The target is a DUF2249 domain-containing protein from Halobacteria, and the sequence used here may be just one domain of it: MNVQVMPATTIDLRETPPPERHSKIHDSFEALSSGETLRIINDHEPKPLFYEMQAEVEAFDAANYQCEQDGPQKFVADLPKQ

Its binding site is a mostly helical surface where acidic side chains and histidines lie among hydrophobic residues. The binder is an antibody Fv, with VH and VL each numbered sequentially, and it starts as: VH: QVQLVQSGGGVVQPGRSLKLSCLASGYSFVWLKMNWVKQRPGRGLEWIGRIEWQSGKTHYNQDFKDRFTISRDKSKNTLYLQMNSLRPEDTAVYYCARLQKREFKDWGQGTLVTVSS VL: DIQMTQSPSTLSASVGDRVTITCKASENINKHLSWYQQKPGKAPKLLIYGASTLQTGVPSRFSGSGSGTDFTLTISSLQPDDFATYYCGQSNPTSSTFGQGTKVEVK

The two are predicted to dock like this:
């Protein structure tokens, strides 16, 4: 069992209509307190999101980003806020 | 290519209003933080304020807060600066600028505003 | 708000000189300091961010150092293209401030 940060909020993007995804991620991440983590569930590793946030979001702790596959078409990514 | 293209300047009389525009292209707009910066002739850079694109949340230099309003139109990808009750000391070049994390990475070409009788 | 104080205001130099410009912040800003270059009639251009990291395309003769409140921009061997005005700046979530500028001009 890996020791992992418990997420403050979890979003399943597979259940979110595509036009709403970026806004939902933004609003959920901005609502976090420092030290909290946003967990997202997706059908692929969300590399484009990671690179976008790494480039644009000061509060994103890119060094502690994690993503694990938790089944067929299920990827769990943790986006820490610092 | 990230580009900021400005428009809307000109010569106006004291006490009048003017609205400046800044068209943004080549960005991911969800995280965008857009700013206005004033530069009087022969003077340094003075930050006016910024808007967070997604939320519309604004932050202002207190010196400008009562007369200047920053807004954006998401459908036109355009940032605005509404300047009211203009004074001769508002004569300046006005830049829009994109804050990426903590640095102003992209700048518009500047718009000259002249406030004169 | 955080005040940024540059010195000197004007600096006369010759091609080949080592040029040093300083910037002092009114409170600790860690390494969150940027340097900008501006030529007459042009928008400012980012040179250095994070106190010491060169922006893409900036010549290696430019360097930055410092942390906390005291920061330095150095041009190791001044070139003709480097005669310009330089600004330091900082940004936090609610505000941004610039130094007053340093004009580097021909001696």
């Amino acid at each position: 069992m890996n020791v992992q940060v418990m997420p403050a909020t979890t979003i399943d993007l597979r259940e979110t209509p595509p036009p709403e995804r970026h806004s939902k991620i933004h609003d959920s991440f901005e609502a976090l307190s420092s030290g909290e983590t946003l967990r997202i569930i997706n059908d692929h590793e969300p590399k484009p999101l990671f690179y976008e946030m790494q480039a644009e979001v000061e509060a994103f702790d890119a060094a502690n980003y994690q993503c694990e596959q938790d089944g067929p078409q299920k990827f769990v990514a943790d986006l820490p806020k610092q | 290519q990230v580009q900021l293209v400005q428009s809307g300047g000109g010569v106006v009389q004291p006490g009048r209003s003017l609205k400046l525009s800044c068209l943004a292209s080549g960005y991911s707009f969800v995280w965008l933080k857009m700013n206005w910066v004033k530069q009087r002739p022969g003077r340094g850079l003075e930050w006016i304020g910024r808007i967070e694109w997604q939320s519309g949340k604004t932050h202002y230099n207190q010196d400008f807060k009562d007369r200047f309003t920053i807004s954006r139109d998401k459908s036109k990808n355009t940032l605005y600066l509404q300047m009211n009750s203009l004074r001769p000391e508002d004569t300046a070049v006005y830049y829009c600028a994109r804050l990426q994390k903590r640095e102003f990475k992209d700048w518009g070409q500047g718009t000259l505003v002249t406030v004169s009788s | 708000d955080i005040q940024m104080t540059q010195s000197p205001s004007t600096l006369s130099a010759s091609v080949g000189d080592r040029v040093t410009i300083t910037c002092k912040a009114s409170e600790n800003i860690n390494k969150h300091l940027s340097w900008y270059q501006q030529k007459p009639g042009k928008a400012p251009k980012l040179l250095i961010y994070g106190a010491s990291t060169l922006q893409t395309g900036v010549p290696s003769r430019f360097s930055g150092s410092g942390s906390g409140t005291d920061f330095t921009l150095t041009i190791s061997s001044l070139q003709p293209d480097d005669f310009a005005t330089y600004y330091c700046g900082q940004s936090n979530p609610t505000s941004s401030t610039f130094g007053q500028g340093t004009k580097v001009e021909v001696k």

All structures and binding effects here are computed rather than measured, so they may be mistaken. Each trial alters the best design so far, called the template.

The first trial swaps VH lysine 101 to histidine. In CDR-H3, the lysine hydrogen bonds to the backbone of target Gln54 and lies along Ala55, Glu56 and Glu58. Introduce this swap and what you get is a steep decline in predicted binding. No reliable pose emerges, so there are no new contacts to inspect. Histidine is shorter and mostly uncharged, and probably cannot replace a flexible, positive side chain beside these glutamates.

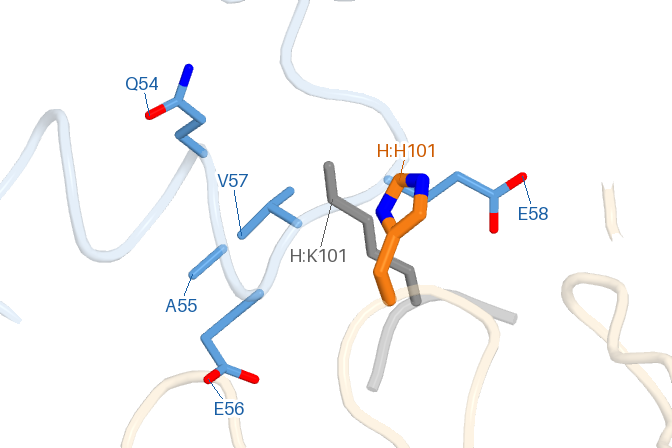
VH lysine 101 to histidine near target Gln54, Ala55, Glu56 and Glu58, with the old side chain gray, the new one orange and the target blue. Here and below, any dashes link polar atoms that lie close in one sampled model; the description keeps to bonds found in a majority of the models.

Next comes VH glutamate 52 to tryptophan, in CDR-H2. The glutamate sits close to the like charge of target Glu30. With tryptophan introduced, the computed affinity falls sharply, and the complex cannot be placed with confidence. Removing a repulsion sounds helpful, but so large a ring may not fit here.

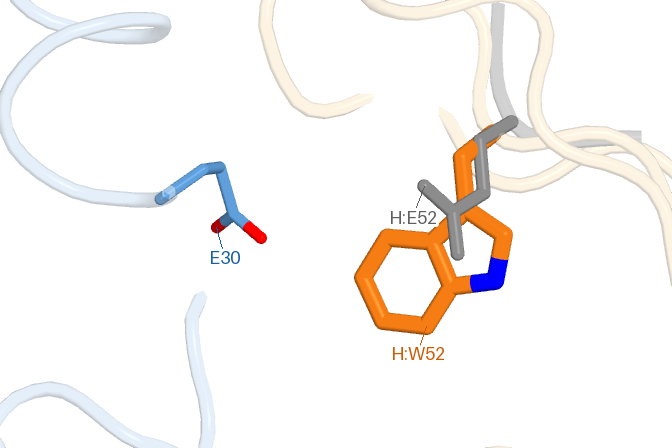
VH glutamate 52 to tryptophan, with target Glu30.

The third trial takes VH serine 28 to glycine, in CDR-H1. The serine rests against target Glu52 and hydrogen bonds to it. Predicted affinity following this swap turns out essentially unchanged. Glycine only grazes Glu52, which suggests that the serine's hydrogen bond is worth little, as is common where water can take its place. The starting design remains the template.

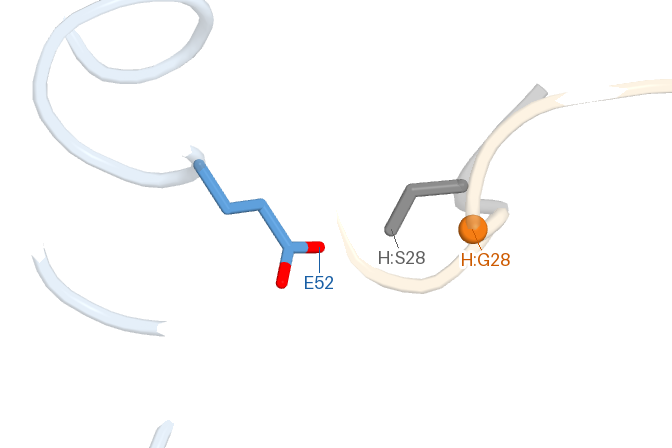
VH serine 28 to glycine, with target Glu52.

The fourth trial pairs VH serine 28 to tyrosine with VH serine 55 to asparagine. Ser28 still has its bond to target Glu52, while Ser55, in CDR-H2, has no lasting contact. Make both swaps and you get an improvement in modelled binding. Tyr28 just brushes target His22, and Asn55 brushes His26 and Asp27.

The larger changes are nearby. VH Phe29 and Val30 settle against target Glu52, and the Val30 backbone hydrogen bonds to it. VH Trp31 stops leaning on Glu52 and Glu56, and VH Gln100 loses its bond to the backbone of target Ala55. The gain may come from this reseating of CDR-H1, though neither swap can be credited alone. Both enter the template.

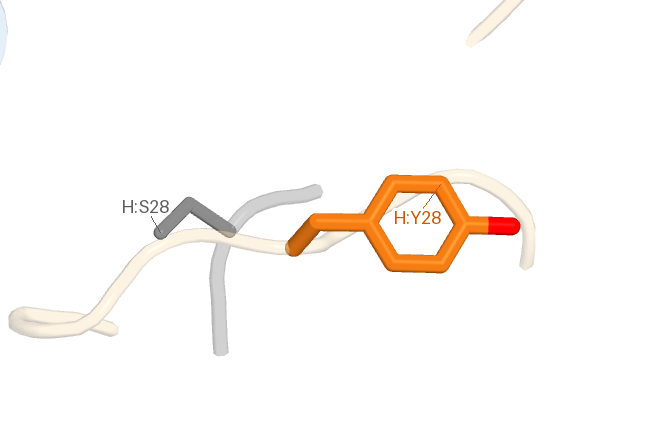
VH serine 28 to tyrosine, with the old binder overlaid on the new pose and no target residue near enough to draw.

The fifth trial combines VH tyrosine 28 to arginine with VH phenylalanine 29 to valine. The tyrosine skims target His22, and the phenylalanine lies against target Glu52. With the pair introduced, predicted affinity falls. Arg28 finds no stable partner, while Val29 touches Glu52 and Glu56. VH Val30 loses its hold on Glu52, backbone bond included, and VH Trp31 leaves target Ile25 for closer contact with Glu30, Glu52 and Glu56. The loop seems to slip toward its earlier seating, and either swap could be responsible. The template keeps Tyr28 and Phe29.

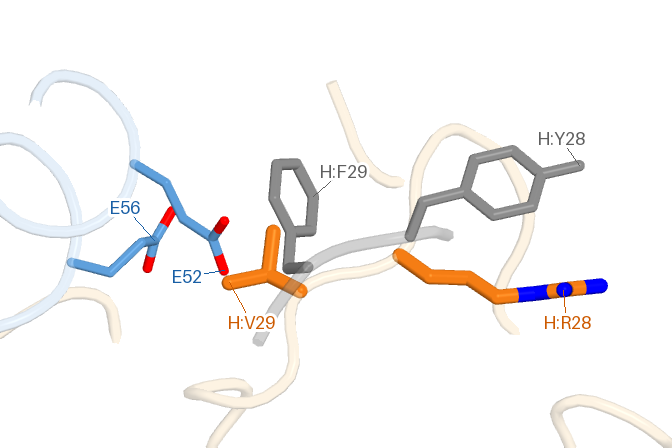
VH tyrosine 28 to arginine and phenylalanine 29 to valine, with target Glu52 and Glu56.

In CDR-H3, the sixth trial swaps VH leucine 99 to phenylalanine. The leucine makes only glancing contact with target Glu56. Computed affinity turns out about the same. Phe99 has no persistent contact, and VH Lys101 and Arg102 no longer press against target Glu58, at no evident cost. Position 99 appears peripheral, and the template is unchanged.

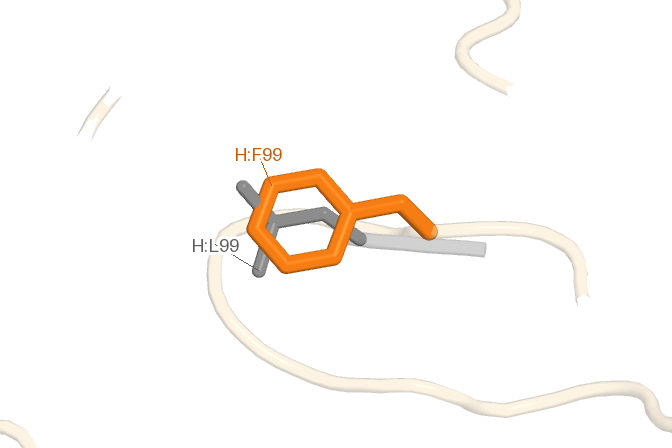
VH leucine 99 to phenylalanine, with no target residue within drawing range.

The seventh trial takes VH tryptophan 31 to phenylalanine. This CDR-H1 ring nestles among target Ile25, His26, Phe29, Met53 and Val57 and hydrogen bonds to Glu30, while its backbone bonds to target Glu52. Introduce phenylalanine and you get no real shift in predicted binding.

The smaller ring gives up Ile25 and the Glu30 bond but keeps the rest. VH Tyr28 closes on target His22, VH Val30 reaches target Leu49, and VH Glu52 comes near the like charge of target Glu30. Covering the hydrophobic patch probably matters more than the ring's hydrogen bond. With nothing gained, Trp31 stays.

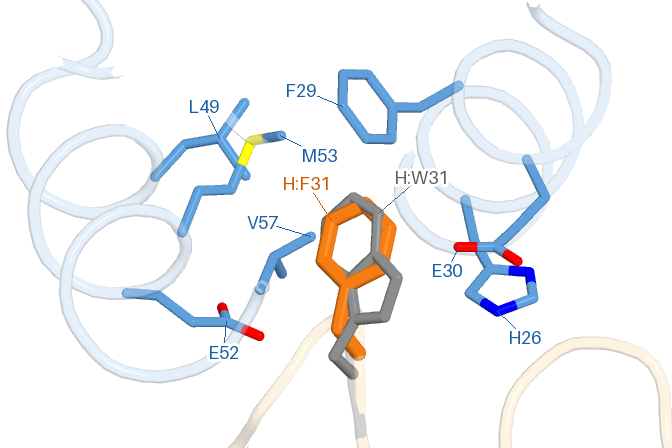
VH tryptophan 31 to phenylalanine, among target His26, Phe29, Glu30, Met53 and Val57.

The eighth trial is VH lysine 33 to leucine, at a CDR-H1 residue that has no regular contact with the target. With leucine in place, modelled affinity drops steeply, and no dependable pose is found. Direct contacts do not explain this. The lysine may support the neighboring loops or offset the negative charge of the site.

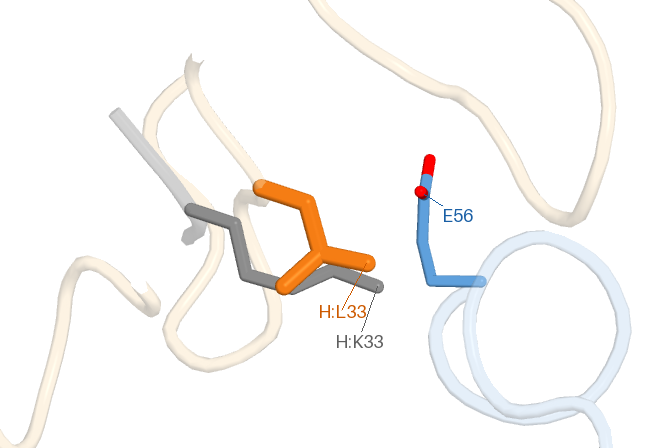
VH lysine 33 to leucine, with target Glu56.

The ninth trial swaps VH valine 30 to histidine. The valine fits against target His22, His26 and Glu52, with its backbone bonded to Glu52. Predicted affinity following the swap turns out lower. The histidine keeps its Glu52 contacts and gains a hydrogen bond to His22, but it loses His26, and VH Lys74 loses a hydrogen bond to target Ser23. A flat, polar ring likely fills this space less well than a branched hydrocarbon.

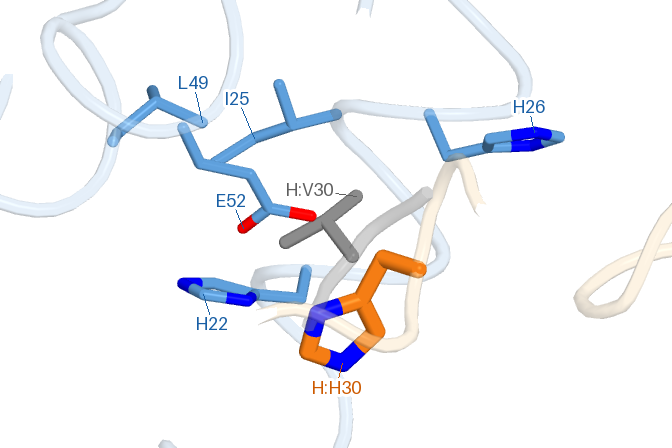
VH valine 30 to histidine, beside target His22, His26 and Glu52.

The tenth trial takes VH valine 30 to isoleucine, starting from the same contacts with target His22, His26 and Glu52. Introduce it and you get an improvement in computed binding. Isoleucine has the same partners and keeps the backbone bond, so no new contact accounts for the gain. Its extra carbon plausibly makes a snugger fit while preserving valine's branched, nonpolar character. Ile30 joins the template.

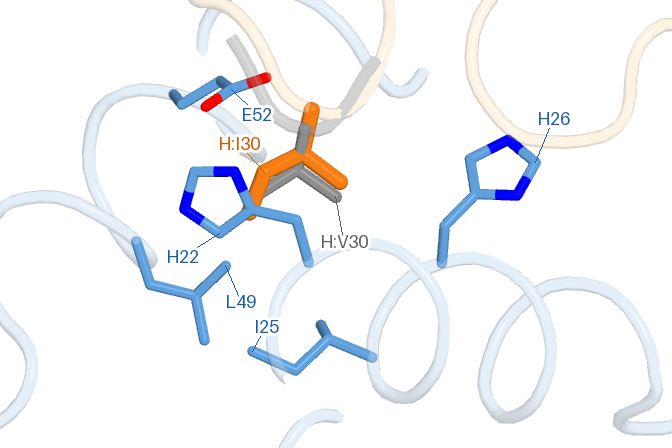
VH valine 30 to isoleucine, beside target His22, His26 and Glu52.

Back in CDR-H3, the eleventh trial swaps VH arginine 102 to leucine. The arginine lies against target Glu58 and forms a salt bridge with it. With leucine introduced, the expected affinity falls. Leu102 has no sustained contact, and VH Lys101 loses both its contact with Glu58 and its bond to the backbone of target Gln54. The salt bridge probably helps anchor this stretch of loop, a job an uncharged side chain cannot do.

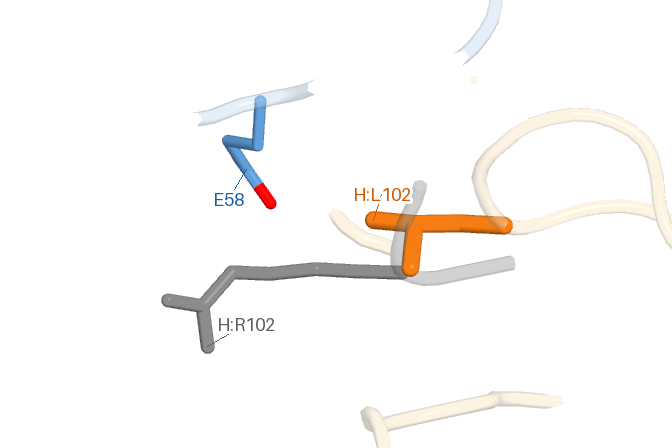
VH arginine 102 to leucine, with target Glu58.

The twelfth trial is VH isoleucine 30 to threonine. The isoleucine sits against target His22, His26 and Glu52 and bonds to Glu52 through its backbone. Modelled affinity turns out far lower. Threonine keeps His26 and the backbone bond and adds a side-chain hydrogen bond to Glu52, but it no longer fits closely against His22 or Glu52. VH Gln54 also loses its bond to target Ser23. As with histidine, a new hydrogen bond seems a poor trade for nonpolar packing at this position.

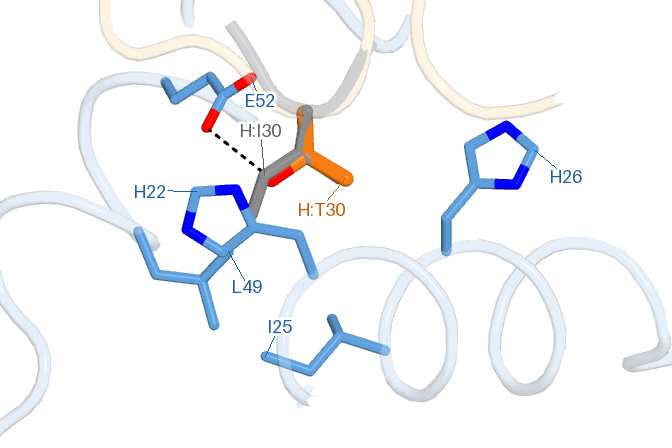
VH isoleucine 30 to threonine, beside target His22, His26 and Glu52.

The thirteenth trial takes VH phenylalanine 29 to leucine, replacing a ring that rests on target Glu52. Make this swap and you get an improvement in predicted binding. Leucine touches both Glu52 and Glu56. Valine did too in the fifth trial, so the added contact is unlikely to be the whole reason. Leucine may have the right size and flexibility to reach Glu56 without unseating its neighbors. It is carried into the template.

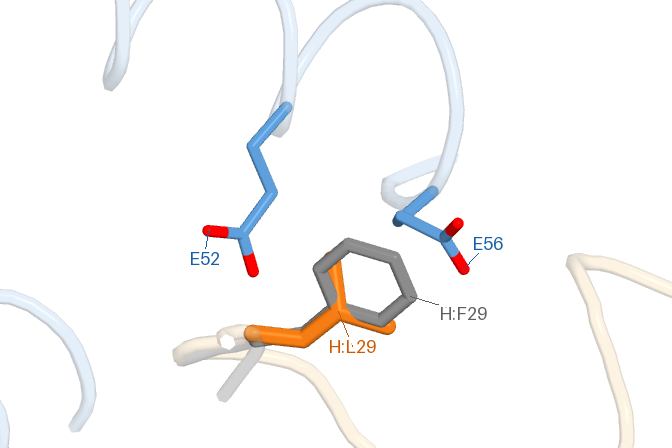
VH phenylalanine 29 to leucine, with target Glu52 and Glu56.

The fourteenth trial pairs VH tyrosine 28 to glutamine with VH leucine 29 to asparagine. Tyr28 now lightly touches target Glu52, and Leu29 lies against Glu52 and Glu56. With both swaps introduced, computed affinity falls a long way. The new residues keep those partners, and VH Tyr27 gains contact with Glu52. However, VH Ile30 loses its packing and backbone bond there, and VH Trp31 moves off target Ile25 onto Glu52 and Glu56. This echoes the fifth trial and again points to how the loop is seated, without singling out either swap.

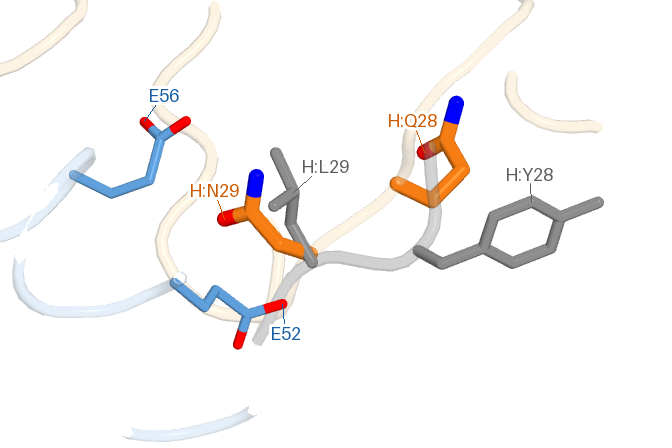
VH tyrosine 28 to glutamine and leucine 29 to asparagine, with target Glu52 and Glu56.

The fifteenth trial swaps VH tryptophan 31 to tyrosine. The tryptophan covers target Ile25, His26, Phe29, Met53 and Val57, bonding to Glu30 through its ring and to Glu52 through its backbone. Predicted affinity turns out much lower. Tyrosine keeps those bonds and touches His26, Glu30 and Val57, but it loses Ile25, Phe29 and Met53, while VH Leu29 lets go of target Glu56. Since phenylalanine was tolerated, albeit in an earlier template, the hydroxyl is the likely cause, perhaps drawing the ring toward Glu30 and off the hydrophobic patch.

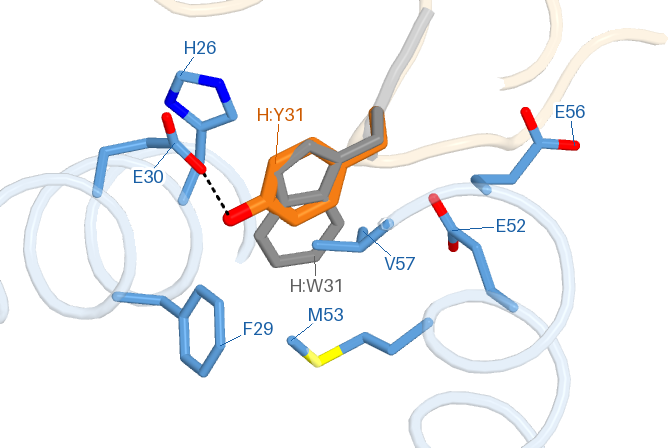
VH tryptophan 31 to tyrosine, among target His26, Phe29, Glu30, Met53 and Val57.

The best design is therefore the template from the thirteenth trial, which carries VH Tyr28, Leu29, Ile30 and Asn55, with VL unchanged. It has a confidently modelled interface and is predicted to bind far better than the start: VH: QVQLVQSGGGVVQPGRSLKLSCLASGYYLIWLKMNWVKQRPGRGLEWIGRIEWQNGKTHYNQDFKDRFTISRDKSKNTLYLQMNSLRPEDTAVYYCARLQKREFKDWGQGTLVTVSS VL: DIQMTQSPSTLSASVGDRVTITCKASENINKHLSWYQQKPGKAPKLLIYGASTLQTGVPSRFSGSGSGTDFTLTISSLQPDDFATYYCGQSNPTSSTFGQGTKVEVK

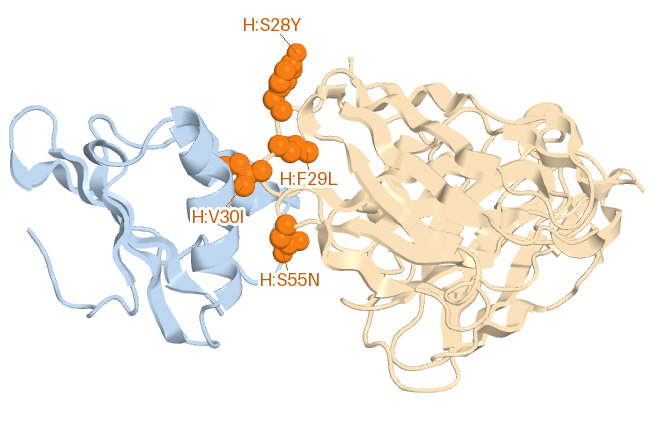
The final complex, with the target pale blue, the binder pale orange and the side chains that differ from the start as orange spheres.

For this target, the predictions favor a hydrophobic CDR-H1 and a positively charged CDR-H3. VH position 31 suits tryptophan or phenylalanine, covering target Phe29, Met53 and Val57. Position 30 prefers a branched, nonpolar side chain against target His22 and His26, with isoleucine the best tried, and position 29 does best with leucine. The backbone at positions 30 and 31 should stay bonded to target Glu52.

At the acidic end of the site, the favored design has VH Arg98 and Gln100 on target Glu56, and VH Lys101 and Arg102 on Glu58. VH Gln54 adds contacts with target His22, Ser23 and His26. Of these residues, only Lys101 and Arg102 are tested, and both appear worth keeping.

The predictions argue against polar side chains at VH 30, tyrosine at VH 31, tryptophan at VH 52 and leucine in place of VH Lys33. Above all, they discourage adding a hydrogen bond at the expense of close packing, or making swaps that unseat CDR-H1.